# Mutational analysis of a minibinder against tRNA pseudouridine synthase B

The site on tRNA pseudouridine synthase B from Eubacteriaceae posed a mixed chemical problem: aromatic and aliphatic side chains lay among basic ones on its strands, bordered by a proline-containing loop and an acidic helix. An 82-residue minibinder had to cover nonpolar surface while accommodating the charges around it. All structures and outcomes below were computed, and remain plausible predictions untested by experiment.

Target sequence, possibly one domain of the enzyme: MDGILNILKPPGMTSHDIINWARRNFKEKKAGHTGTLDPGAAGVLPVYLGKATKVIPYINDEKKTYRAKIVFGATTDTQDSFGQVLSNVTPDFGLSHFKEVLDSFTGEILQKPSIYSAIKVKGKKLYDYARQGKEVDIPVRKIFINEIKILHHNIPQYAFIEVTCSKGTYIRSLCADIGETLGCGAYMGFLLRTASGKFNIFSSHTLEELEESNQKGQLEKMLLPLEFSLDEYQKIHIKNSASNSLKNGNSIYPQGIEEDLSPYKTDQFILAYLNNHLAAIGNIKYEEARNRYYFKPIRVL

Starting binder: MSKIQRLLDNPEEFSEKGKEFLDNIDDPDDSVEVGGVELSPSSVKSALLVLVTTLLLGGDEDEELFELVFEHEDDFRDKLFN

Modelled complex:
């Protein structure tokens, strides 16, 4: 089974639990995802099945959109509502000041992840260090916040915000940092990922919906094509005369390609189609000795 | 059409029935229906749908429902993490 499922991950399951669920329910040994979502979070988790797992390294659209409750006046060890309270401070700020602080977190910022995150340091996840009571230097990471919107609030008690951001942004850390800047502390409550790249929550499916569709023999209606997140790349169409050569991973020369290759970029990935299906990912190269461009496959699907 | 989208296509009905769902969140026999989607308080799947749909509406359709979801935060946590 080859394709992508836009899964609505329930809270209470890890992203790996979703992968294992998909392998078992769809009897497909090859499954992967492109962006871990915390166990306590709900939302968009695209799952790549079969041949689709081979395109994961080439996906470049990693912008995320989240909706989160931020609760002021306390900090927790996990920086969310599942942790133990570490401090309490009566919050005393107004909406105008909150908006100013949010503006200061828009753009390029530095972020220190929670010790309870899934980030690896020296081959071991940070939350493993925290569970073992071990000290570890937590790396500071550069992230980009495109926008923070206030969707609802009861300032200074809480707010419900929408954050559009780069990959690797930790909304738990963002909430904690906002609270620190306000002087009262904060932690993250509910978290919902509403978008991951081109996948949005409005077209997502619950695990129950996927099971029901599979039992009715209708799961293919929910599968997205392998190239769904690859539409930024230029495309070429391989002639049937070159089909076997492509499948064997050989370079394909102009006589086997429908398009003129001279306008193609030579420093980026190119999608090669055979019979209207994505068949390979590779590069356009120039052969000096024969004064011609050609397609060099990197990944044959 | 996804169950989430069917609920979102009926925002006024969802707001009314969502409040009823929350009022009966611990009563396994009281179901409601919105846009052809059955929402049972005994169902973890229904709790997920109500929570996600409410967070997607974001208070725009019904601020009271939105605030009620946050008042029931512990109930949702208990149902969804069982």
């Amino acid at each position: 089974m080859d394709g992508i499922l836009n899964i609505l991950k329930p809270p209470g399951m890890t992203s790996h639990d979703i992968i294992n669920w998909a392998r078992r329910n769809f009897k497909e040994k090859k499954a992967g995802h492109t962006g871990t979502l915390d166990p306590g979070a709900a939302g968009v988790l695209p799952v790549y099945l079969g041949k689709a797992t081979k395109v994961i390294p080439y996906i470049n659209d990693e912008k995320k959109t989240y909706r989160a409750k931020i609760v002021f006046g306390a900090t927790t060890d996990t920086q969310d509502s599942f942790g133990q309270v570490l401090s309490n401070v009566t919050p005393d700020f107004g909406l105008s000041h909150f908006k100013e602080v949010l503006d200061s977190f828009t753009g390029e910022i530095l972020q220190k992840p929670s010790i309870y995150s899934a980030i690896k340091v020296k081959g071991k996840k940070l939350y493993d260090y925290a569970r073992q009571g071990k000290e570890v230097d937590i790396p500071v990471r550069k992230i980009f916040i495109n926008e923070i919107k206030i969707l609802h609030h009861n300032i200074p008690q809480y707010a419900f915000i929408e954050v559009t951001c780069s990959k690797g942004t930790y909304i738990r850390s963002l909430c904690a940092d906002i609270g620190e800047t306000l002087g009262c502390g904060a932690y993250m409550g509910f978290l919902l990922r509403t978008a991951s790249g081109k996948f949005n929550i409005f077209s997502s499916h619950t695990l129950e919906e996927l099971e029901e569709s599979n039992q009715k023999g209708q799961l293919e209606k929910m599968l997205l094509p392998l190239e769904f997140s690859l539409d930024e790349y230029q495309k070429i169409h391989i002639k049937n005369s070159a089909s076997n050569s492509l499948k064997n991973g050989n370079s394909i020369y102009p006589q086997g390609i429908e398009e003129d290759l001279s306008p193609y970029k030579t420093d980026q990935f190119i999608l090669a189609y055979l019979n209207n299906h994505l068949a390979a990912i590779g590069n356009i190269k120039y052969e000096e000795a024969r004064n011609r461009y050609y397609f060099k496959p990197i990944r044959v699907l | 059409m996804s169950k989430i989208q069917r609920l979102l296509d009926n925002p006024e009905e969802f707001s009314e029935k969502g409040k009823e769902f929350l009022d009966n969140i611990d009563d396994p026999d009281d179901s409601v229906e919105v846009g052809g989607v059955e929402l049972s308080p005994s169902s973890v799947k229904s709790a997920l749908l109500v929570l996600v749909t409410t967070l997607l509406l974001g208070g725009d359709e019904d601020e009271e429902l939105f605030e009620l979801v946050f008042e029931h935060e512990d109930d949702f946590r208990d149902k969804l993490f069982n």

1. Asp30Phe/Gly59Pro was predicted to impair binding severely. Neither binder loop residue had made a stable contact with the target. Phe30 still made none, Pro59 only grazed target Ile150 and Leu151, and the binder adopted a different pose. Proline may have restricted a loop that needed glycine's flexibility, although an exposed phenylalanine could also have contributed.

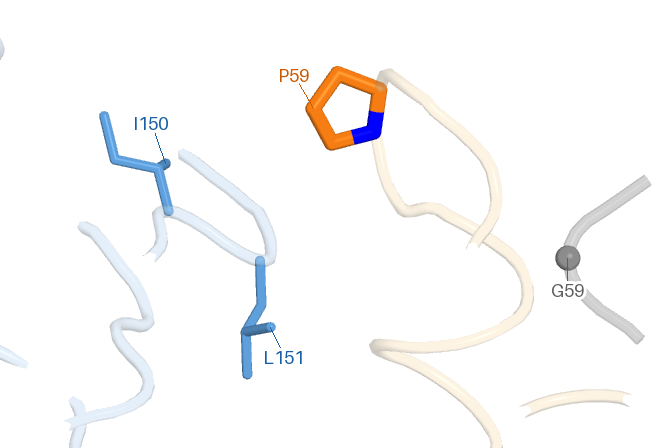
Gly59Pro near target Ile150 and Leu151, with the old binder laid onto the new pose (old side chain gray, new orange, target residues blue). The close-ups each come from a single predicted structure, whose polar contacts are dashed; only those that persist from model to model count as bonds in the text.

2. Leu55Arg/Gly58Ala/Phe66Tyr gave a far poorer predicted binder than the starting design. Binder Leu55 had rested against target Phe160 and Leu192, and binder Phe66 against target His152 and Phe160, while Gly58 only skimmed the target. The variant could not be placed reliably. Bringing a charge and a hydroxyl onto largely nonpolar surface was a plausible cause.

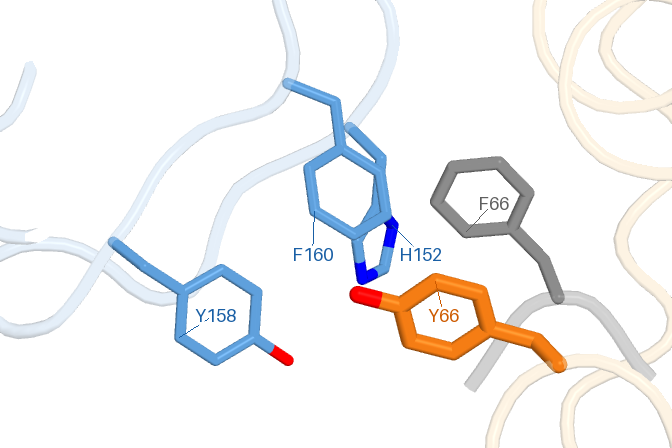
Phe66Tyr with target His152, Tyr158 and Phe160.

3. With Met1Leu/Leu51Ser/Leu56Thr, computed binding went down sharply. Binder Met1 had been peripheral, but in helix 3 Leu51 had covered target Phe190, and Leu56 had met target Leu192 and Ile201. No dependable pose emerged. The shorter, polar replacements probably buried these hydrophobic side chains less well.

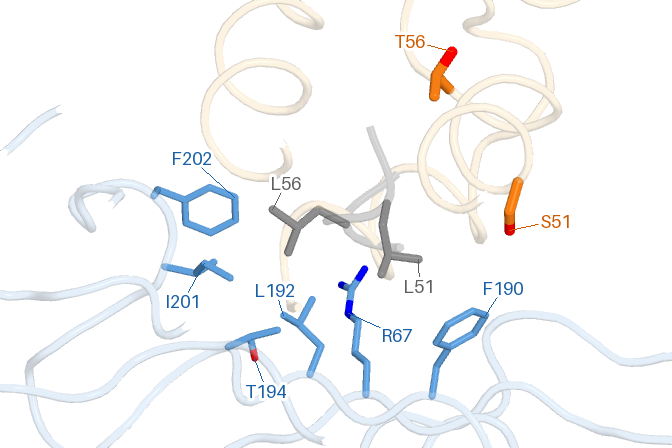
Leu56Thr and Leu51Ser, laid onto the earlier pose, with target Arg67, Phe190, Leu192, Thr194, Ile201 and Phe202.

4. Leu51Phe/Phe70Trp was strongly disfavored by the calculation. Binder Phe70, in helix 4, had sat among target Lys69, Tyr158, Phe160 and Phe190, sharing the last with binder Leu51. Both replacements were hydrophobic, yet the binding mode became uncertain, suggesting too little room for one or both larger side chains.

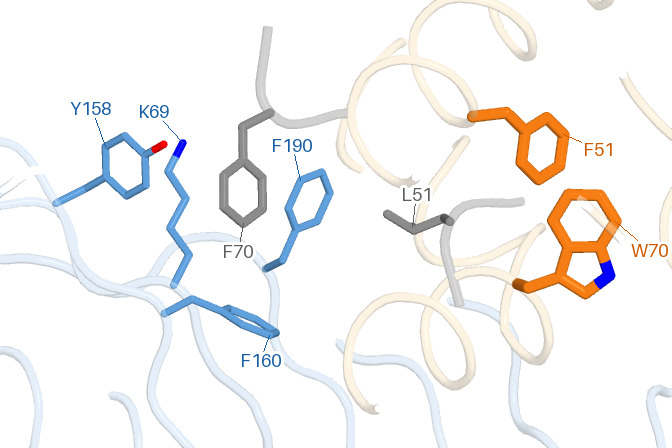
Phe70Trp and Leu51Phe, laid onto the earlier pose, with target Lys69, Tyr158, Phe160 and Phe190.

5. Glu67Leu/Glu73Val/Phe81Leu was predicted to improve binding, and replaced the starting design as the best so far. In binder helix 4, Leu67 touched target His152 more lightly than glutamate had, and Val73 stayed against target Phe190 but gave up a salt bridge to target Lys69. Binder Leu81 retained target Pro11, Gly12 and Phe82 while losing Gly40. Elsewhere, binder Ser2 and Leu49 gained packing against target Ser203 and Thr206, respectively, and binder Lys3 formed a salt bridge with target Glu212. Binder Glu63 left target His152, and binder Phe70 left target Phe190. Removing carboxylates beside aromatic surface may have made burial less costly, but no single mutation could be credited.

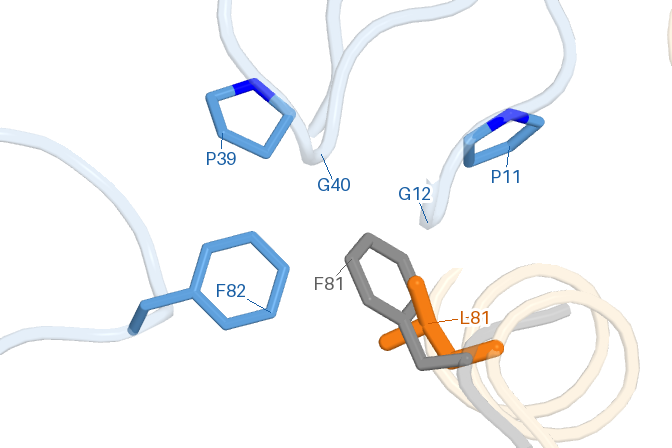
Phe81Leu with target Pro11, Gly12, Pro39, Gly40 and Phe82.

6. Lys45Val/Gly59Pro was predicted to be highly deleterious relative to the step 5 design. Binder Lys45 had lain against target Thr206 and Glu208, whereas Gly59 had no stable partner, and the variant found no reliable placement. Valine lacks the reach and charge that suit lysine to an acidic neighbor, though the proline, shared with step 1, was also suspect.

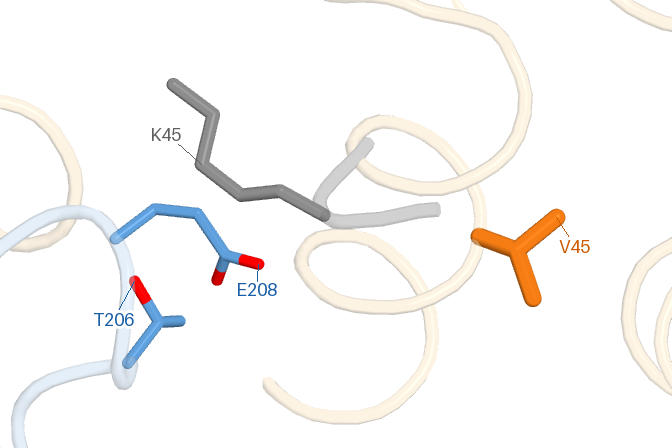
Lys45Val, laid onto the earlier pose, with target Thr206 and Glu208.

7. Computed binding went down with Asp9Ser/Leu67Asp. Binder position 9, in helix 1, had no lasting target contact in either form. Asp67 lost the leucine's light touch on target His152, and binder Ser2 no longer packed against target Ser203. Aspartate favors helices less than leucine does and may have unsettled helix 4; the small local contact change explained little.

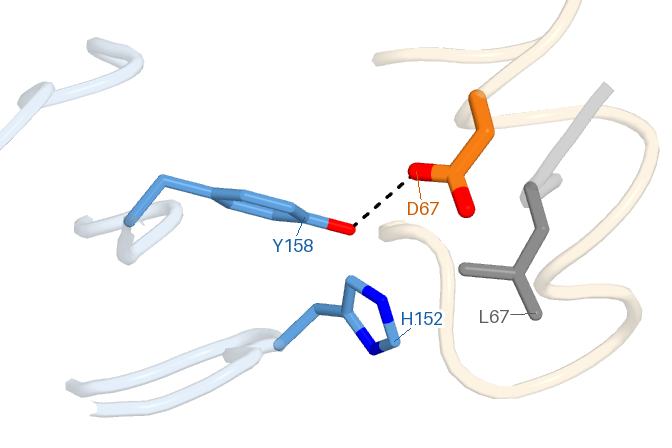
Leu67Asp with target His152 and Tyr158.

8. Leu67Asp/Glu71Asp/Leu81Glu produced a much poorer predicted binder. Binder Glu71 had hydrogen-bonded to target Tyr158, and binder Leu81 had covered target Pro11, Gly12 and Phe82. All the mutated positions disengaged, the pose shifted, and the contacts gained in step 5 by binder Ser2, Lys3 and Leu49 disappeared. Aspartate may have been too short to reach the tyrosine, and glutamate too polar for the loop surface.

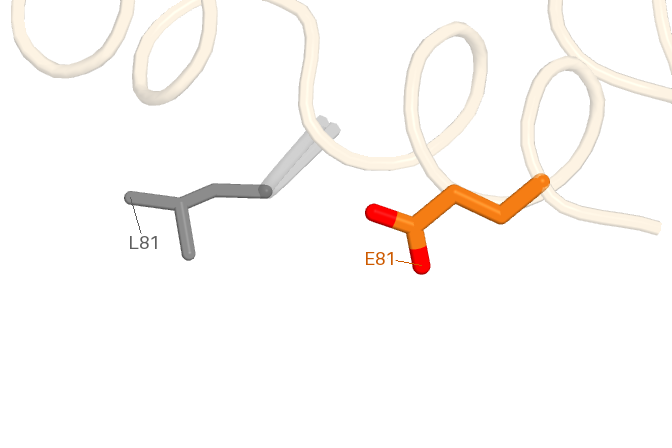
Leu81Glu, with the old binder laid onto the new pose and no target residue near enough to draw.

9. The calculation strongly disfavored Lys3Glu/Phe70Trp/Leu81Phe. Binder Lys3 had paired with target Glu212, Leu81 had faced the target's loops, and Phe70 had fitted among target Lys69, His152, Tyr158 and Phe160. No pose could be assigned with confidence. The same had happened with tryptophan in step 4, pointing to excess bulk at position 70 without isolating it.

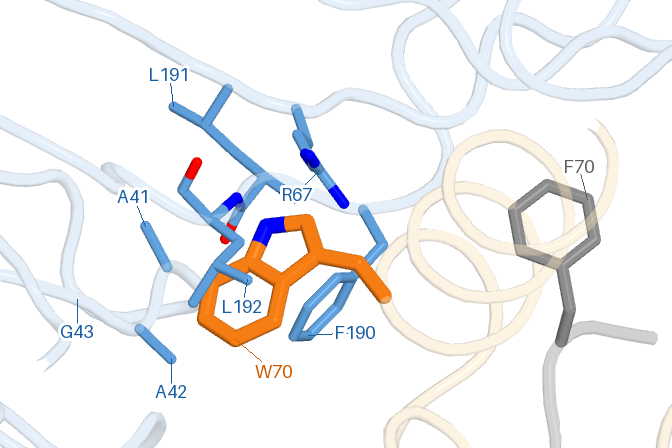
Phe70Trp, laid onto the earlier pose, with target residues including Ala42, Arg67, Phe190 and Leu192.

10. Lys3Glu/Leu80Phe/Leu81Phe was predicted to impair binding greatly. Besides reversing the charge facing target Glu212, it enlarged neighboring binder leucines that had both touched target Pro11. The resulting pose was uncertain. Adjacent phenyl rings at the end of helix 4 may have crowded this target loop.

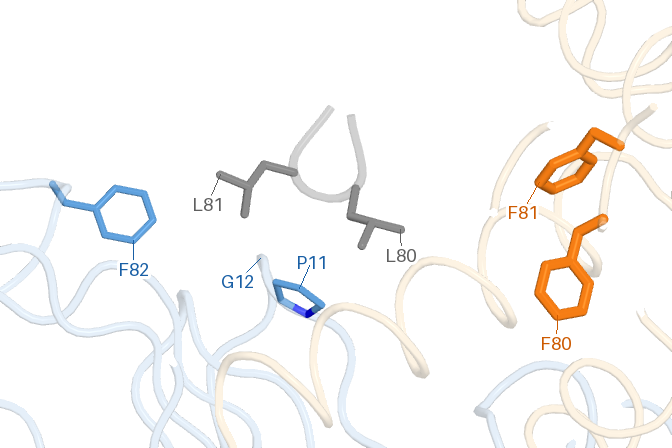
Leu81Phe and Leu80Phe, laid onto the earlier pose, with target Pro11, Gly12 and Phe82.

11. Leu48Phe/Leu55Gly sent computed binding steeply down. Binder Leu48 had contacted target Leu8 and Pro10, and binder Leu55 had spanned target Phe160, Phe190 and Leu192. The variant had no trustworthy pose. Glycine probably left a cavity and loosened helix 3, while phenylalanine may have overfilled its own site.

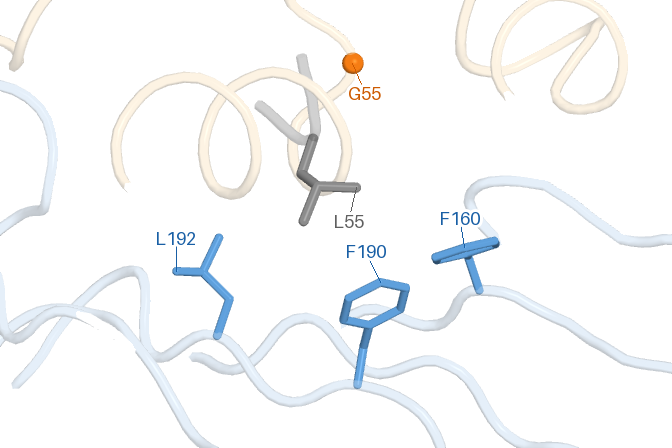
Leu55Gly with target Phe160, Phe190 and Leu192.

12. Arg77Glu/Leu80Met/Leu81Ile was predicted to be very deleterious. Binder Arg77 had lain along target Pro11, Phe82 and Phe190 and hydrogen-bonded to target Ser81 and the Gly189 backbone. In the shifted pose, binder Glu77 and Ile81 kept only target Phe82, and binder Met80 lost the contact with target Pro11. Glutamate, shorter and unable to donate those hydrogen bonds, was a likely contributor.

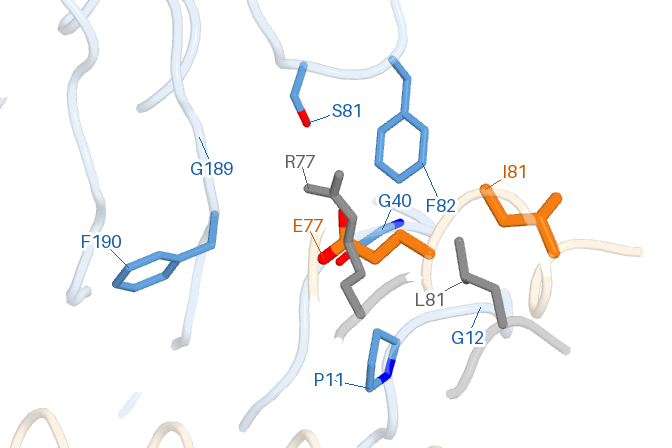
Arg77Glu and Leu81Ile with target Pro11, Gly12, Gly40, Ser81, Phe82, Gly189 and Phe190.

13. Ser2Thr/Lys45Leu/Leu81Phe yielded a far poorer predicted binder. Binder Ser2 had hydrogen-bonded to the backbone of target Phe202 and nestled against Ser203, where an added methyl group might not fit. As in step 6, the binder also lost its lysine beside target Glu208. Without a reliable pose, these effects could not be separated from that of the larger ring at binder position 81.

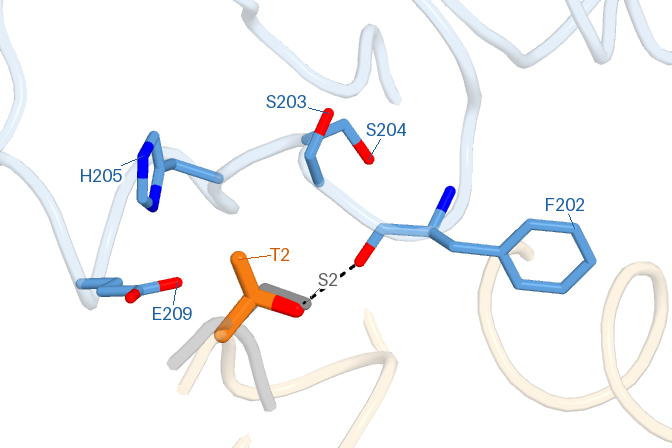
Ser2Thr with target Phe202, Ser203, Ser204, His205 and Glu209.

14. Ser2Ile/Leu55Met was heavily disfavored by the calculation. Binder Ile2 lost the serine's hydrogen bond and packing, merely brushing target Glu209. Binder Met55 kept target Phe160 and a backbone hydrogen bond to target Arg67, but lost target Phe190 and Leu192. Renewed contact between binder Glu63 and target His152 did not compensate. Hydrophobicity alone appeared insufficient to replace a small hydroxyl group or leucine's branched shape.

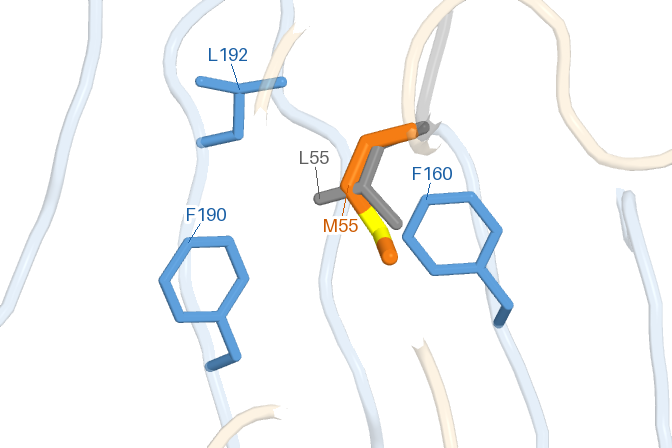
Leu55Met with target Phe160, Phe190 and Leu192.

15. With Lys3Glu/Leu81Phe, computed binding went up, and both mutations joined those of step 5 in the best design so far. Binder Phe81 lay against target Pro10 and Pro11, giving up Gly12 and Phe82; aromatic rings often stack well on proline. Binder Glu3 kept its packing and backbone hydrogen bond with target Glu209, but lost the salt bridge and brought negative charge close to target Glu209 and Glu212. The contacts did not explain why this was tolerated. Both mutations had appeared in steps 9 and 10, so those losses could now be traced to adding Phe70Trp and Leu80Phe, respectively.

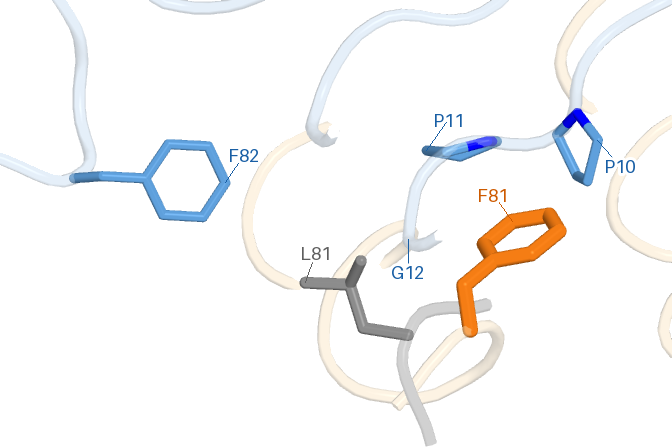
Leu81Phe with target Pro10, Pro11, Gly12 and Phe82.

16. Leu51Tyr/Arg77His was predicted to impair binding severely relative to the step 15 design. Both binder residues had touched target Phe190, and the arginine had also reached target Pro11, Ser81 and Phe82. The variant's placement was unreliable. Histidine probably could not span that distance, and tyrosine may have been too bulky for the leucine's site.

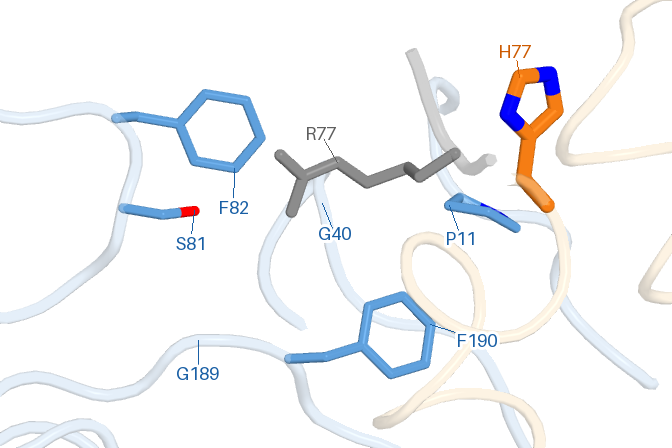
Arg77His, laid onto the earlier pose, with target Pro11, Gly40, Ser81, Phe82, Gly189 and Phe190.

17. Leu56Trp/Phe66Met/Phe70Ile made a much poorer predicted binder. Binder Leu56 had engaged target Arg67 and Ile201, and both phenylalanines had met target His152 and Phe160. None of the replacements held a stable contact, the pose moved, and binder Ser2 and Val52 lost their packing against target Ser203 and Leu8. Enlarging one side chain while removing two flat rings probably spoiled the fit to the strands.

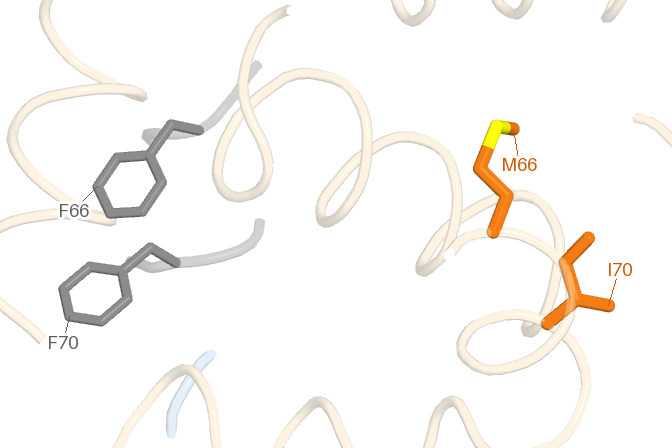
Phe70Ile and Phe66Met, with the old binder laid onto the new pose and no target residue near enough to draw.

The best design overall came from step 15 and carried Lys3Glu/Glu67Leu/Glu73Val, position 81 having returned to phenylalanine. It was a far better predicted binder than the starting design, with a confidently modelled interface.

Final binder: MSEIQRLLDNPEEFSEKGKEFLDNIDDPDDSVEVGGVELSPSSVKSALLVLVTTLLLGGDEDEELFLLVFEHVDDFRDKLFN

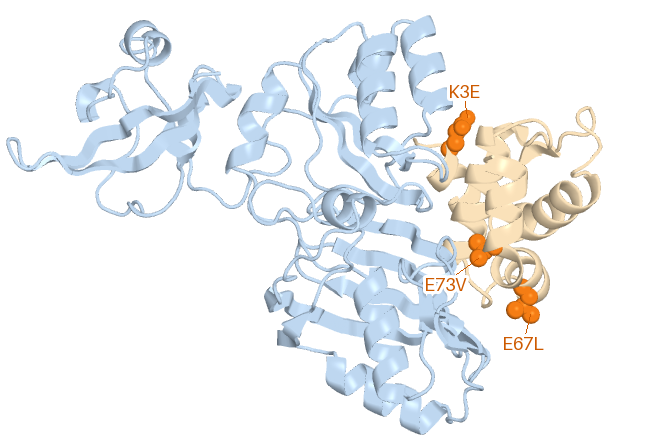
The final complex, with the target pale blue, the binder pale orange and side chains differing from the start shown as orange spheres.

The predictions favored an aliphatic face on binder helix 3, with Leu48, Leu51, Val52, Leu55 and Leu56 covering the surface around target Leu8, Phe190, Leu192 and Ile201. On helix 4, they favored Phe66 and Phe70 against target His152 and Phe160, the long hydrogen-bond donor Arg77 toward target Ser81, and leucine or phenylalanine at position 81 beside target Pro11. Nonpolar residues at binder positions 67 and 73 were favored over glutamates, although they were only introduced together. At the rim, the favored designs kept binder Ser2 against the target Phe202 backbone, Lys45 beside target Glu208 and Glu71 at target Tyr158, while binder position 3 did not need a salt bridge.

The clearest changes to avoid were tryptophan at binder position 70 and phenylalanine at 80 next to Phe81. Combined mutations also argued, less directly, against resizing the helix 3 leucines or making them polar, and against proline at 59 or acidic residues at 67, 77 and 81. Overall, the predictions favored closely sized hydrophobic side chains bordered by well-placed hydrogen bonds.